The target is an SH3 domain-containing protein from the leotiomyceta fungi, and the sequence shown may be just one domain of it.

Target sequence: MATPGDILVVVHEFQARSPDELTLARGERIELIESDQEFGDGWYLGRNIETNDSGLFPEGTQQPPPPPSC

Starting binder, a 125-residue nanobody: QVQLVESGGGSVQAGGSLRLSCAASGNILSFHRMGWFRQGPGKEREGVASIAPYDGSTYYTDSVKGRFTISQDNAKNTIYLQMNSLKPEDTAMYFCAGKRVVLDSYGQPRLSVYWGRGTQVTVSS

Co-folded model of the target and the binder:
């Protein structure tokens, strides 16, 4: 589960389709600003730390932390 | 400040239909997503249906797929929820909501969610 301030790595491309959305390219690093707890529809608000652009992007386009190794 | 006003709630027998409306005081194209939520007796609030006004894409929770249809009328700044084949378990207070990205007083982006007051839907068997 991502929390505000987490740095996420993009694993699936996403092309913004509206002014509020953030385009993601694979390998980019995104700082999570807020998760959408109210709608629960799988969108995050974040900022690309390289370009300083911000916007909404779909959950699942970024890499979650890896599970613990056994 | 954007105001959202729901209408169209009421009482209906199972199998019946209702159409809810949510009129916005501003341009609905400013929202990333608008939608309908409901809270039944003794239950948590749940999402029902949503629409992205910019491109018209929709989402429905599984329990309403095929029975409910969300739509928009940009000229009236209104979204609708057509509820068909209603069941007693659809009984709830239905809320309209919209979310969008705004800048705070320091110029930083934040997610803002606006809620209506709700409209009651009661489905009797």
């Amino acid at each position: 589960m991502a929390t505000p301030g987490d740095i996420l790595v993009v694993v699936h491309e996403f092309q913004a389709r509206s002014p509020d959305e953030l385009t993601l390219a694979r390998g980019e690093r995104i700082e999570l600003i807020e998760s959408d707890q109210e709608f629960g529809d799988g969108w995050y608000l974040g900022r690309n730390i390289e370009t300083n652009d911000s916007g909404l992007f779909p959950e699942g386009t970024q890499q979650p932390p890896p599970p613990p190794s056994c | 400040q954007v105001q959202l006003v729901e209408s169209g709630g009421g009482s209906v027998q199972a199998g019946g239909s209702l159409r809810l409306s949510c009129a916005a005081s501003g341009n609905i194209l400013s929202f990333h997503r608008m939608g309908w939520f409901r809270q039944g007796p003794g239950k948590e609030r749940e999402g029902v249906a949503s629409i992205a006004p910019y491109d018209g894409s929709t989402y429905y929770t599984d329990s309403v797929k095929g029975r409910f249809t969300i739509s928009q009328d940009n000229a009236k700044n209104t979204i609708y929820l057509q509820m068909n084949s209603l069941k007693p378990e659809d009984t709830a207070m239905y809320f309209c909501a919209g979310k969008r990205v705004v800048l705070d007083s320091y110029g930083q982006p934040r997610l803002s969610v606006y809620w209506g007051r709700g409209t009651q839907v009661t489905v009797s068997s």

Numbering runs sequentially along each chain, not by an antibody scheme. The target's site includes one loop spanning Arg17 to Glu21 and another carrying Asp36, Glu38, Phe39 and Asp41. Neighbouring strands contribute Glu34, Trp43, Leu45 and Leu56, among others, so acidic groups lie close to hydrophobic ones. All structures and outcomes here are computed, not measured in an assay.

Each design mutates the binder and is compared with the working design, the best so far, which is replaced only by an improvement.

Problem: Would p.Tyr54Glu be considered an affinity-maturing change?

Solution: No, it erodes predicted affinity. In CDR2, Tyr54 lies against the target's Arg17, Ser18 and Pro19, whereas glutamate keeps only Ser18 and forms no salt bridge with Arg17. This loop probably suits a broad ring better than a flexible acid.

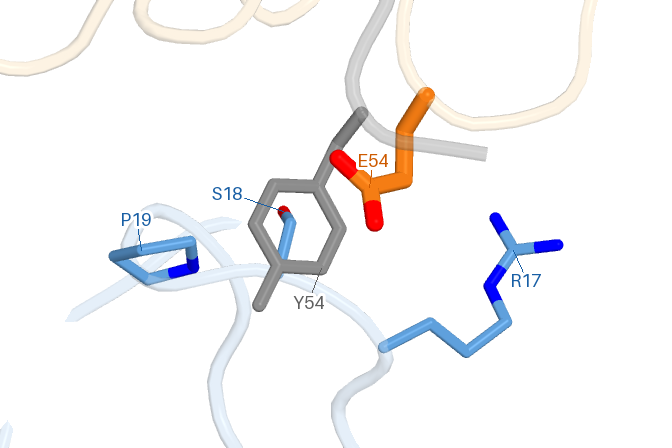
The p.Tyr54Glu site beside target Arg17, Ser18 and Pro19, with the old side chain gray, the new one orange and target residues blue. Here and below, any dashes link polar atoms that lie close in one sampled model; the description keeps to bonds found in a majority of the models.

Problem: How does p.Arg33Lys alter the interaction with the target?

Solution: The modelled interaction is enhanced. Both CDR1 side chains rest on the target's Phe39 and form a salt bridge with its Asp41. Elsewhere, binder Trp115 gains a hydrogen bond to Glu38, while binder Phe37 loses Glu38 and Val101 loses its backbone hydrogen bond to Asp20. These exchanges do not clearly explain the gain. Lys33 joins the working design.

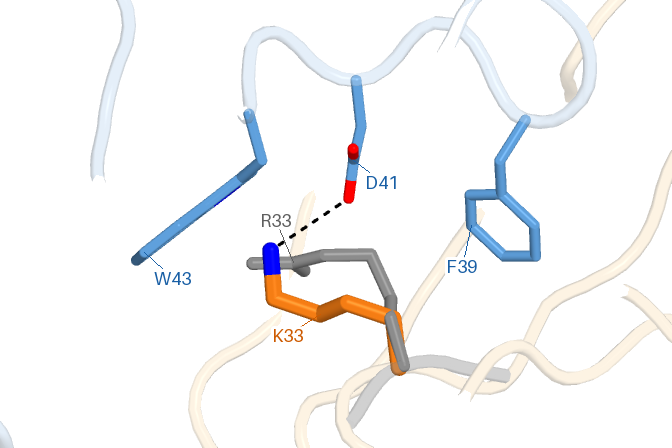
Close-up of p.Arg33Lys with target Phe39, Asp41 and Trp43.

Problem: How does binding shift, if at all, with p.Lys33Ile?

Solution: Predicted binding shifts downward. Isoleucine touches the target's Phe39 and Asp41 but cannot form the salt bridge, and binder Trp115 loses hold of Glu38. Since arginine and lysine both outperform it, positive charge probably matters here.

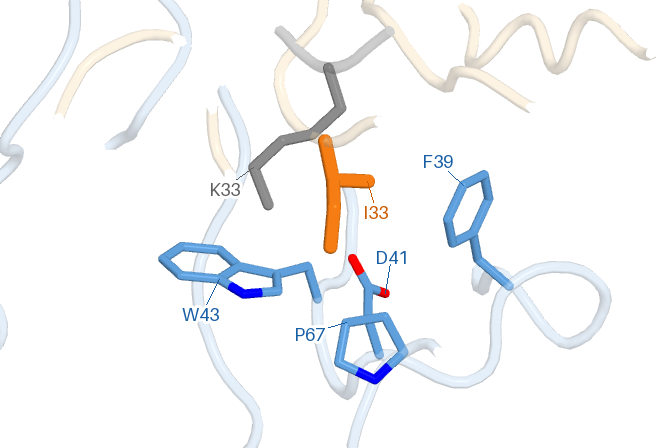
Close-up of p.Lys33Ile with target Phe39, Asp41 and Trp43.

Problem: Does p.Leu111Phe leave binding unchanged?

Solution: No, computed binding goes down. This CDR3 residue keeps its backbone hydrogen bond to the target's Glu34, and the ring extends its packing from Asp36 to Glu34, Ser35, Leu45 and Leu56. However, binder Val101 stops packing against Asp20. The bulky ring may unsettle the loop, so wider contact need not mean better fit.

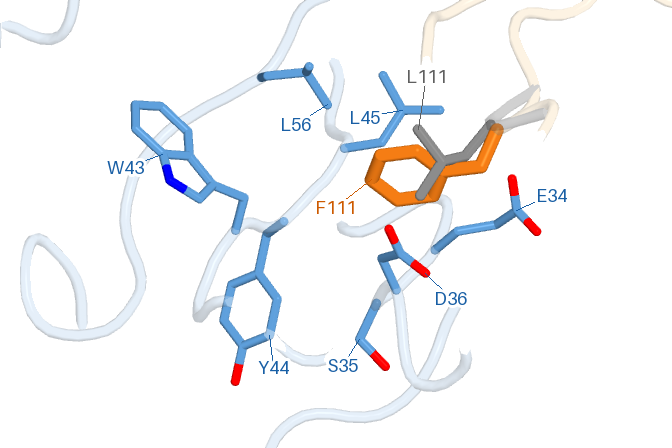
Close-up of p.Leu111Phe with target Glu34, Ser35, Asp36, Leu45 and Leu56.

Problem: Were the binder to carry p.Ser30Leu, how would it fare?

Solution: It is predicted to be on par with the working design. Serine and leucine alike only graze the target's Asp20, suggesting that this CDR1 position is peripheral. Ser30 stays.

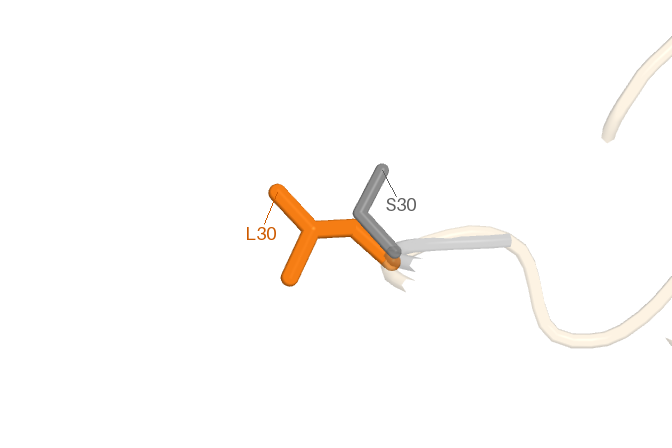
Close-up of p.Ser30Leu, with no target residue near enough to draw.

Problem: Would p.Ala97Lys + p.Arg110Leu count as affinity-maturing?

Solution: No, predicted affinity erodes sharply. In CDR3, Lys97 trades alanine's packing on the target's Phe39 for a salt bridge with Glu38. Binder Lys99 also turns to Glu38, giving up Phe39 and Asp41, while position 110 remains marginal to the interface. The rearrangement around Phe39 may be costly, but the mutations' effects cannot be separated.

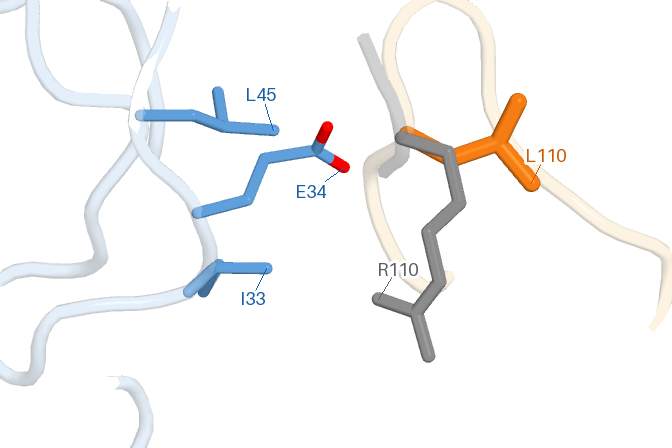
Close-up of p.Arg110Leu with target Ile33, Glu34 and Leu45.

Problem: What does p.Tyr54Phe do to the interaction?

Solution: It leaves the modelled interaction essentially unaltered. Phenylalanine still covers the target's Arg17 and Ser18, and also reaches Pro19. Given the earlier loss with glutamate, the ring appears to matter and the hydroxyl does not. Tyr54 is retained.

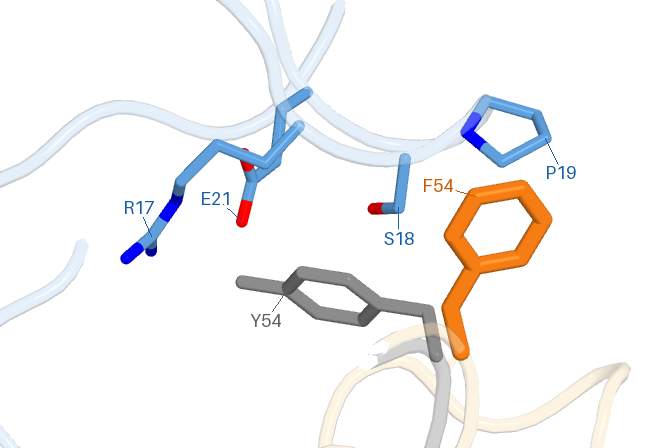
Close-up of p.Tyr54Phe with target Arg17, Ser18 and Pro19.

Problem: Which way, if any, does binding move with p.Leu111Ile?

Solution: Predicted binding moves upward. Isoleucine preserves the backbone bond to the target's Glu34 and the contact with Asp36, and adds packing against Glu34, Leu45 and Leu56. Binder Val101 also regains its backbone bond to Asp20. A compact, branched side chain seems to reach the two leucines without the disturbance of phenylalanine. Ile111 is carried forward.

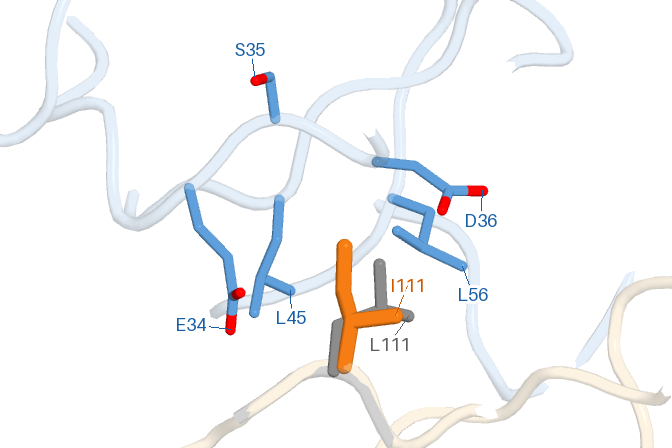
Close-up of p.Leu111Ile with target Glu34, Asp36, Leu45 and Leu56.

Problem: Is binding unchanged by p.Ser57Glu?

Solution: Yes, computed binding is about the same. Ser57 in CDR2 has no lasting contact, whereas glutamate forms a salt bridge with the target's Arg17. Such a pair may barely repay the cost of shedding water, and it is not kept.

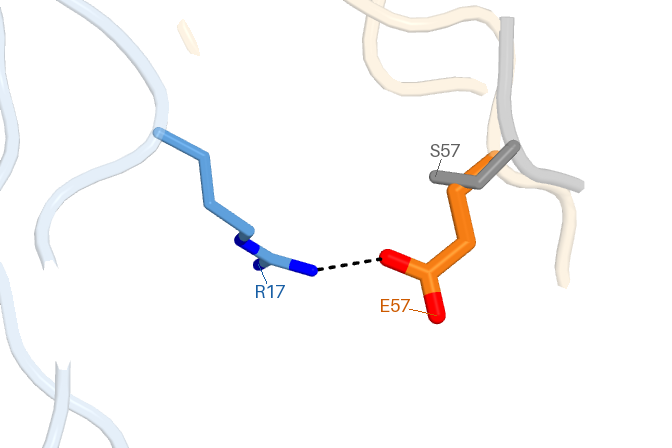
Close-up of p.Ser57Glu with target Arg17.

Problem: How would a binder carrying p.Gly35His compare with the working design?

Solution: It is expected to fare worse. Gly35 in CDR1 scarcely meets the target's Phe39. Histidine presses against Phe39 and Asp41, but binder Lys33 loses both, including its salt bridge. The added ring apparently displaces a more useful neighbour.

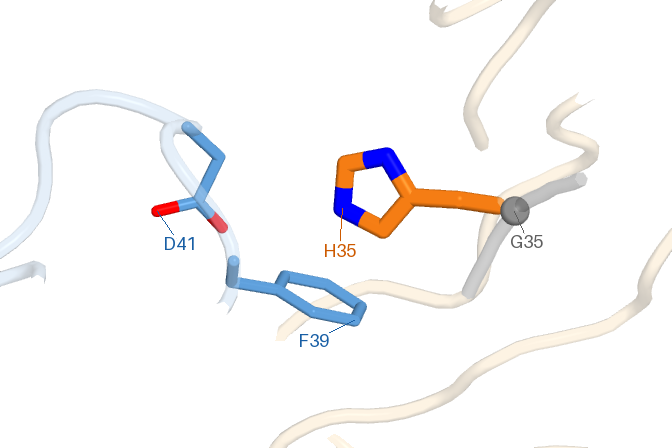
Close-up of p.Gly35His with target Phe39 and Asp41.

Problem: Does p.Gly35Asn + p.Val101Tyr mature affinity?

Solution: No, predicted affinity falls steeply. Asn35 moves against the target's Phe39. In CDR3, Tyr101 keeps valine's packing on Asp20 and Leu45 and reaches Ser54, but loses Leu56 and the backbone bond to Asp20. Both mutations add bulk, and either or both could be responsible.

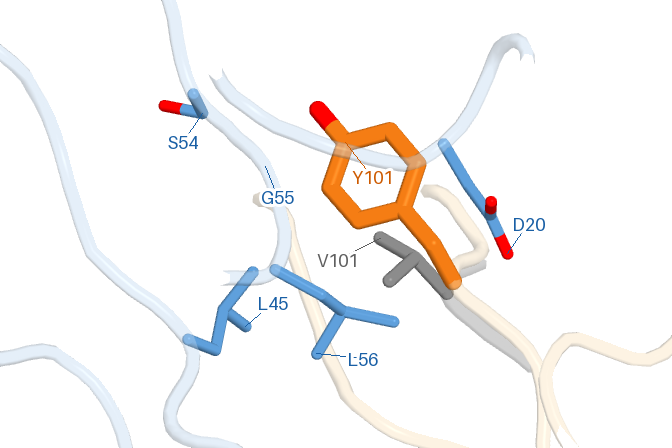
Close-up of p.Val101Tyr with target Asp20, Leu45, Ser54 and Leu56.

Problem: How does p.Arg110Trp affect the interaction?

Solution: The modelled interaction is diminished. Arg110 only brushes the target's Ile33, Glu34 and Leu45, while tryptophan settles against Ile33. Several contacts appear elsewhere, but binder Trp115 loses its hydrogen bond to Glu38. Removing a positive charge near an acidic surface may contribute.

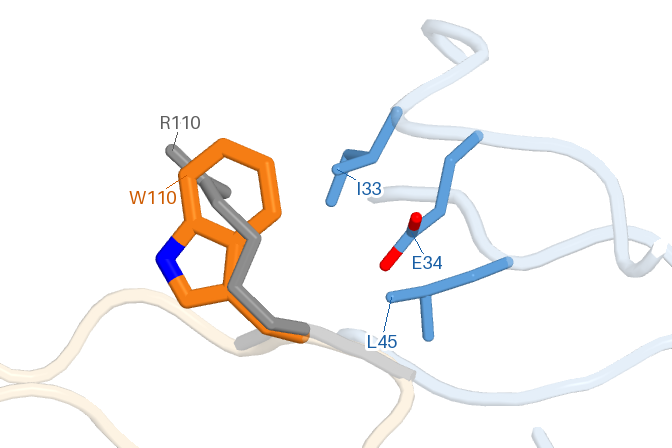
Close-up of p.Arg110Trp with target Ile33, Glu34 and Leu45.

Problem: Does binding shift with p.Pro109Leu?

Solution: Predicted binding hardly shifts. Both residues sit loosely near the target's Ile33, Leu45 and Ser54. Binder Val101 lets go of Asp20 and binder Gln108 loses a hydrogen bond to Arg47, so the contacts do not explain the even result. Pro109 remains.

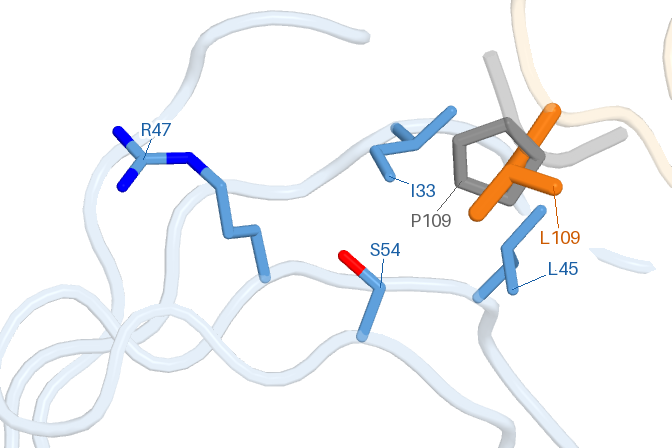
Close-up of p.Pro109Leu with target Ile33, Leu45, Arg47 and Ser54.

Problem: Does p.Arg110Val leave binding as it is?

Solution: No, computed binding drops. Valine makes only glancing contact with the target's Glu34 and Leu45, and binder Trp115 no longer packs against Glu38. With large and small hydrophobic replacements both losing, arginine may help through long-range attraction or by supporting the shape of CDR3.

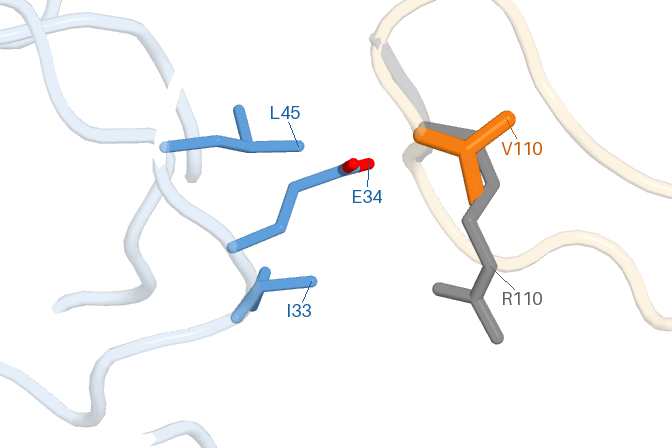
Close-up of p.Arg110Val with target Ile33, Glu34 and Leu45.

Problem: Were the binder to carry p.Val101Met + p.Val113Ile, how would it fare?

Solution: It is predicted to do worse than the working design. Met101 keeps the backbone bond to the target's Asp20 and the contact with Leu45, but exchanges packing on Asp20 and Leu56 for Ser54. Ile113 meets Glu38 just as valine does. The changed contacts point toward position 101, although neither mutation is tested alone.

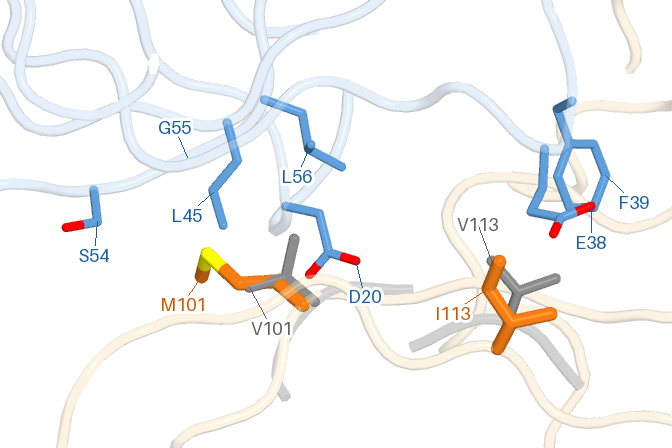
Close-up of p.Val101Met + p.Val113Ile with target Asp20, Glu38, Leu45, Ser54 and Leu56.

Problem: Would p.Arg100Lys be considered affinity-maturing?

Solution: No, predicted affinity stays flat. This CDR3 swap conserves the charge, and either side chain merely skims the target's Asp20, which probably leaves little to gain or lose. Arg100 stays.

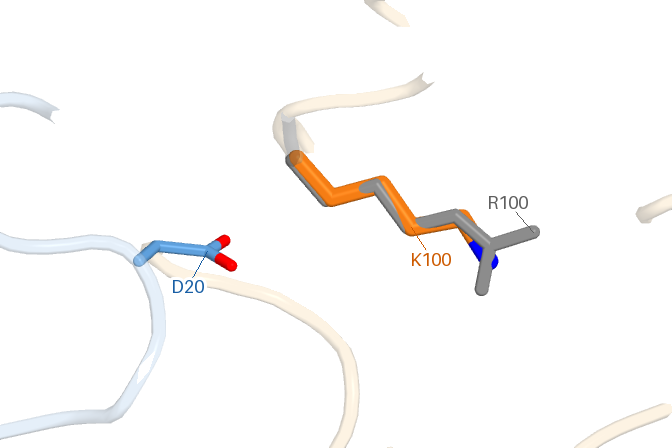
Close-up of p.Arg100Lys with target Asp20.

Problem: How does p.Ile111Thr alter the interaction?

Solution: The modelled interaction weakens. Threonine keeps the backbone bond to the target's Glu34 and adds another hydrogen bond to it, but gives up isoleucine's packing, including that on Leu45 and Leu56. Binder Lys99 also loses its salt bridge with Asp36. A polar bond seems a poor substitute for hydrophobic fit here.

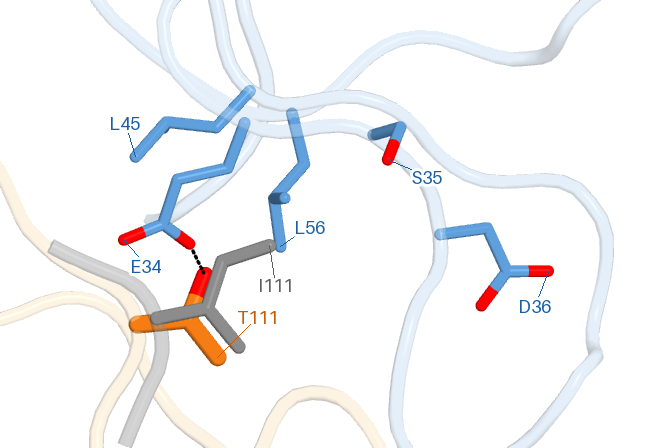
Close-up of p.Ile111Thr with target Glu34, Asp36, Leu45 and Leu56.

Problem: How does binding shift, if at all, with p.Ala52Tyr + p.Lys99Arg?

Solution: Predicted binding shifts upward. Ala52 in CDR2 has no stable contact, whereas tyrosine packs against the target's Trp43 and hydrogen-bonds to it. Arg99 retains lysine's salt bridges with Asp36 and Asp41 and its contact with Phe39, and also reaches Trp43. Binder Tyr54 loses Arg17. Fuller coverage of Trp43 plausibly explains the gain, though neither mutation can be credited alone. Both enter the working design.

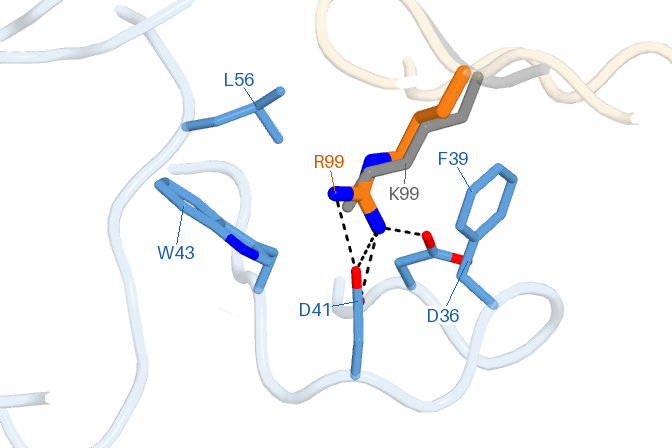
Close-up of p.Lys99Arg with target Asp36, Phe39, Asp41 and Trp43.

Problem: Does p.Tyr52His + p.Arg99Phe leave binding unchanged?

Solution: No, computed binding goes down a long way. His52 loses the hydrogen bond to the target's Trp43 and only just reaches it. Phe99 still meets Asp36 and Phe39 but forfeits Trp43 and both salt bridges. Charge pairing and Trp43 coverage disappear together, so their shares of the loss are unknown.

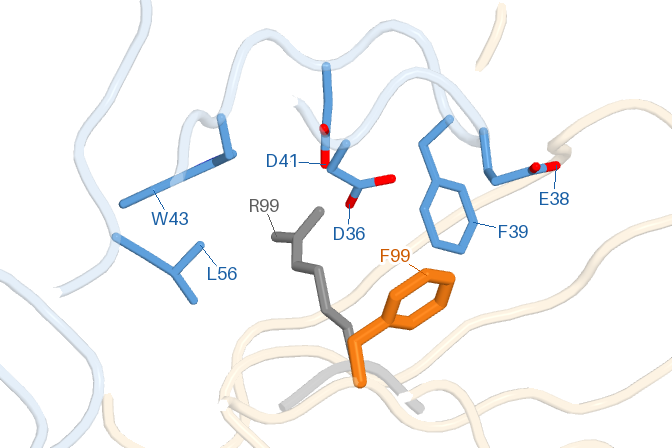
Close-up of p.Arg99Phe with target Asp36, Phe39, Asp41 and Trp43.

The best design overall carries p.Arg33Lys + p.Ala52Tyr + p.Lys99Arg + p.Leu111Ile. It is predicted to bind far better than the starting nanobody, with a confidently modelled interface.

Final sequence: QVQLVESGGGSVQAGGSLRLSCAASGNILSFHKMGWFRQGPGKEREGVASIYPYDGSTYYTDSVKGRFTISQDNAKNTIYLQMNSLKPEDTAMYFCAGRRVVLDSYGQPRISVYWGRGTQVTVSS

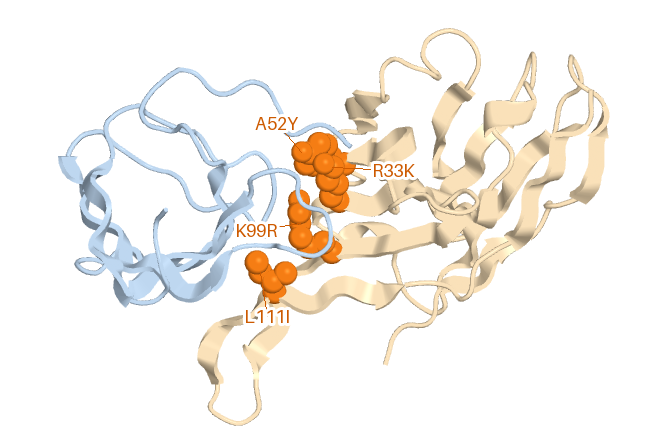
The whole final complex, with the target pale blue, the binder pale orange and side chains that differ from the start as orange spheres.

What does this target want from a binder? The predictions favor positive side chains facing its acidic loop: lysine at binder position 33 for Asp41, and arginine at 99 for Asp36 and Asp41, both also resting on Phe39. They favor covering the target's Trp43, which binder Tyr52 and Arg99 do as a pair, alongside the untested His32. The target's Leu45 and Leu56 appear to suit compact hydrophobic residues, Val101 and Ile111, whose backbones bond to Asp20 and Glu34. An aromatic ring at binder position 54 suits the loop around Ser18 and Pro19, and arginine is worth keeping at 110 despite its faint contacts.

The predictions argue against removing the positive charge at binder positions 33 or 110, placing an acid at 54, or putting phenylalanine or threonine at 111. Added bulk at 35 is also disfavored, as it may be at 97 and 101, which are changed only in combinations. The substitutions tried at 30, 57, 100 and 109 make little difference. Throughout, a new contact tends to pay only when the neighbouring salt bridges and close packing survive it.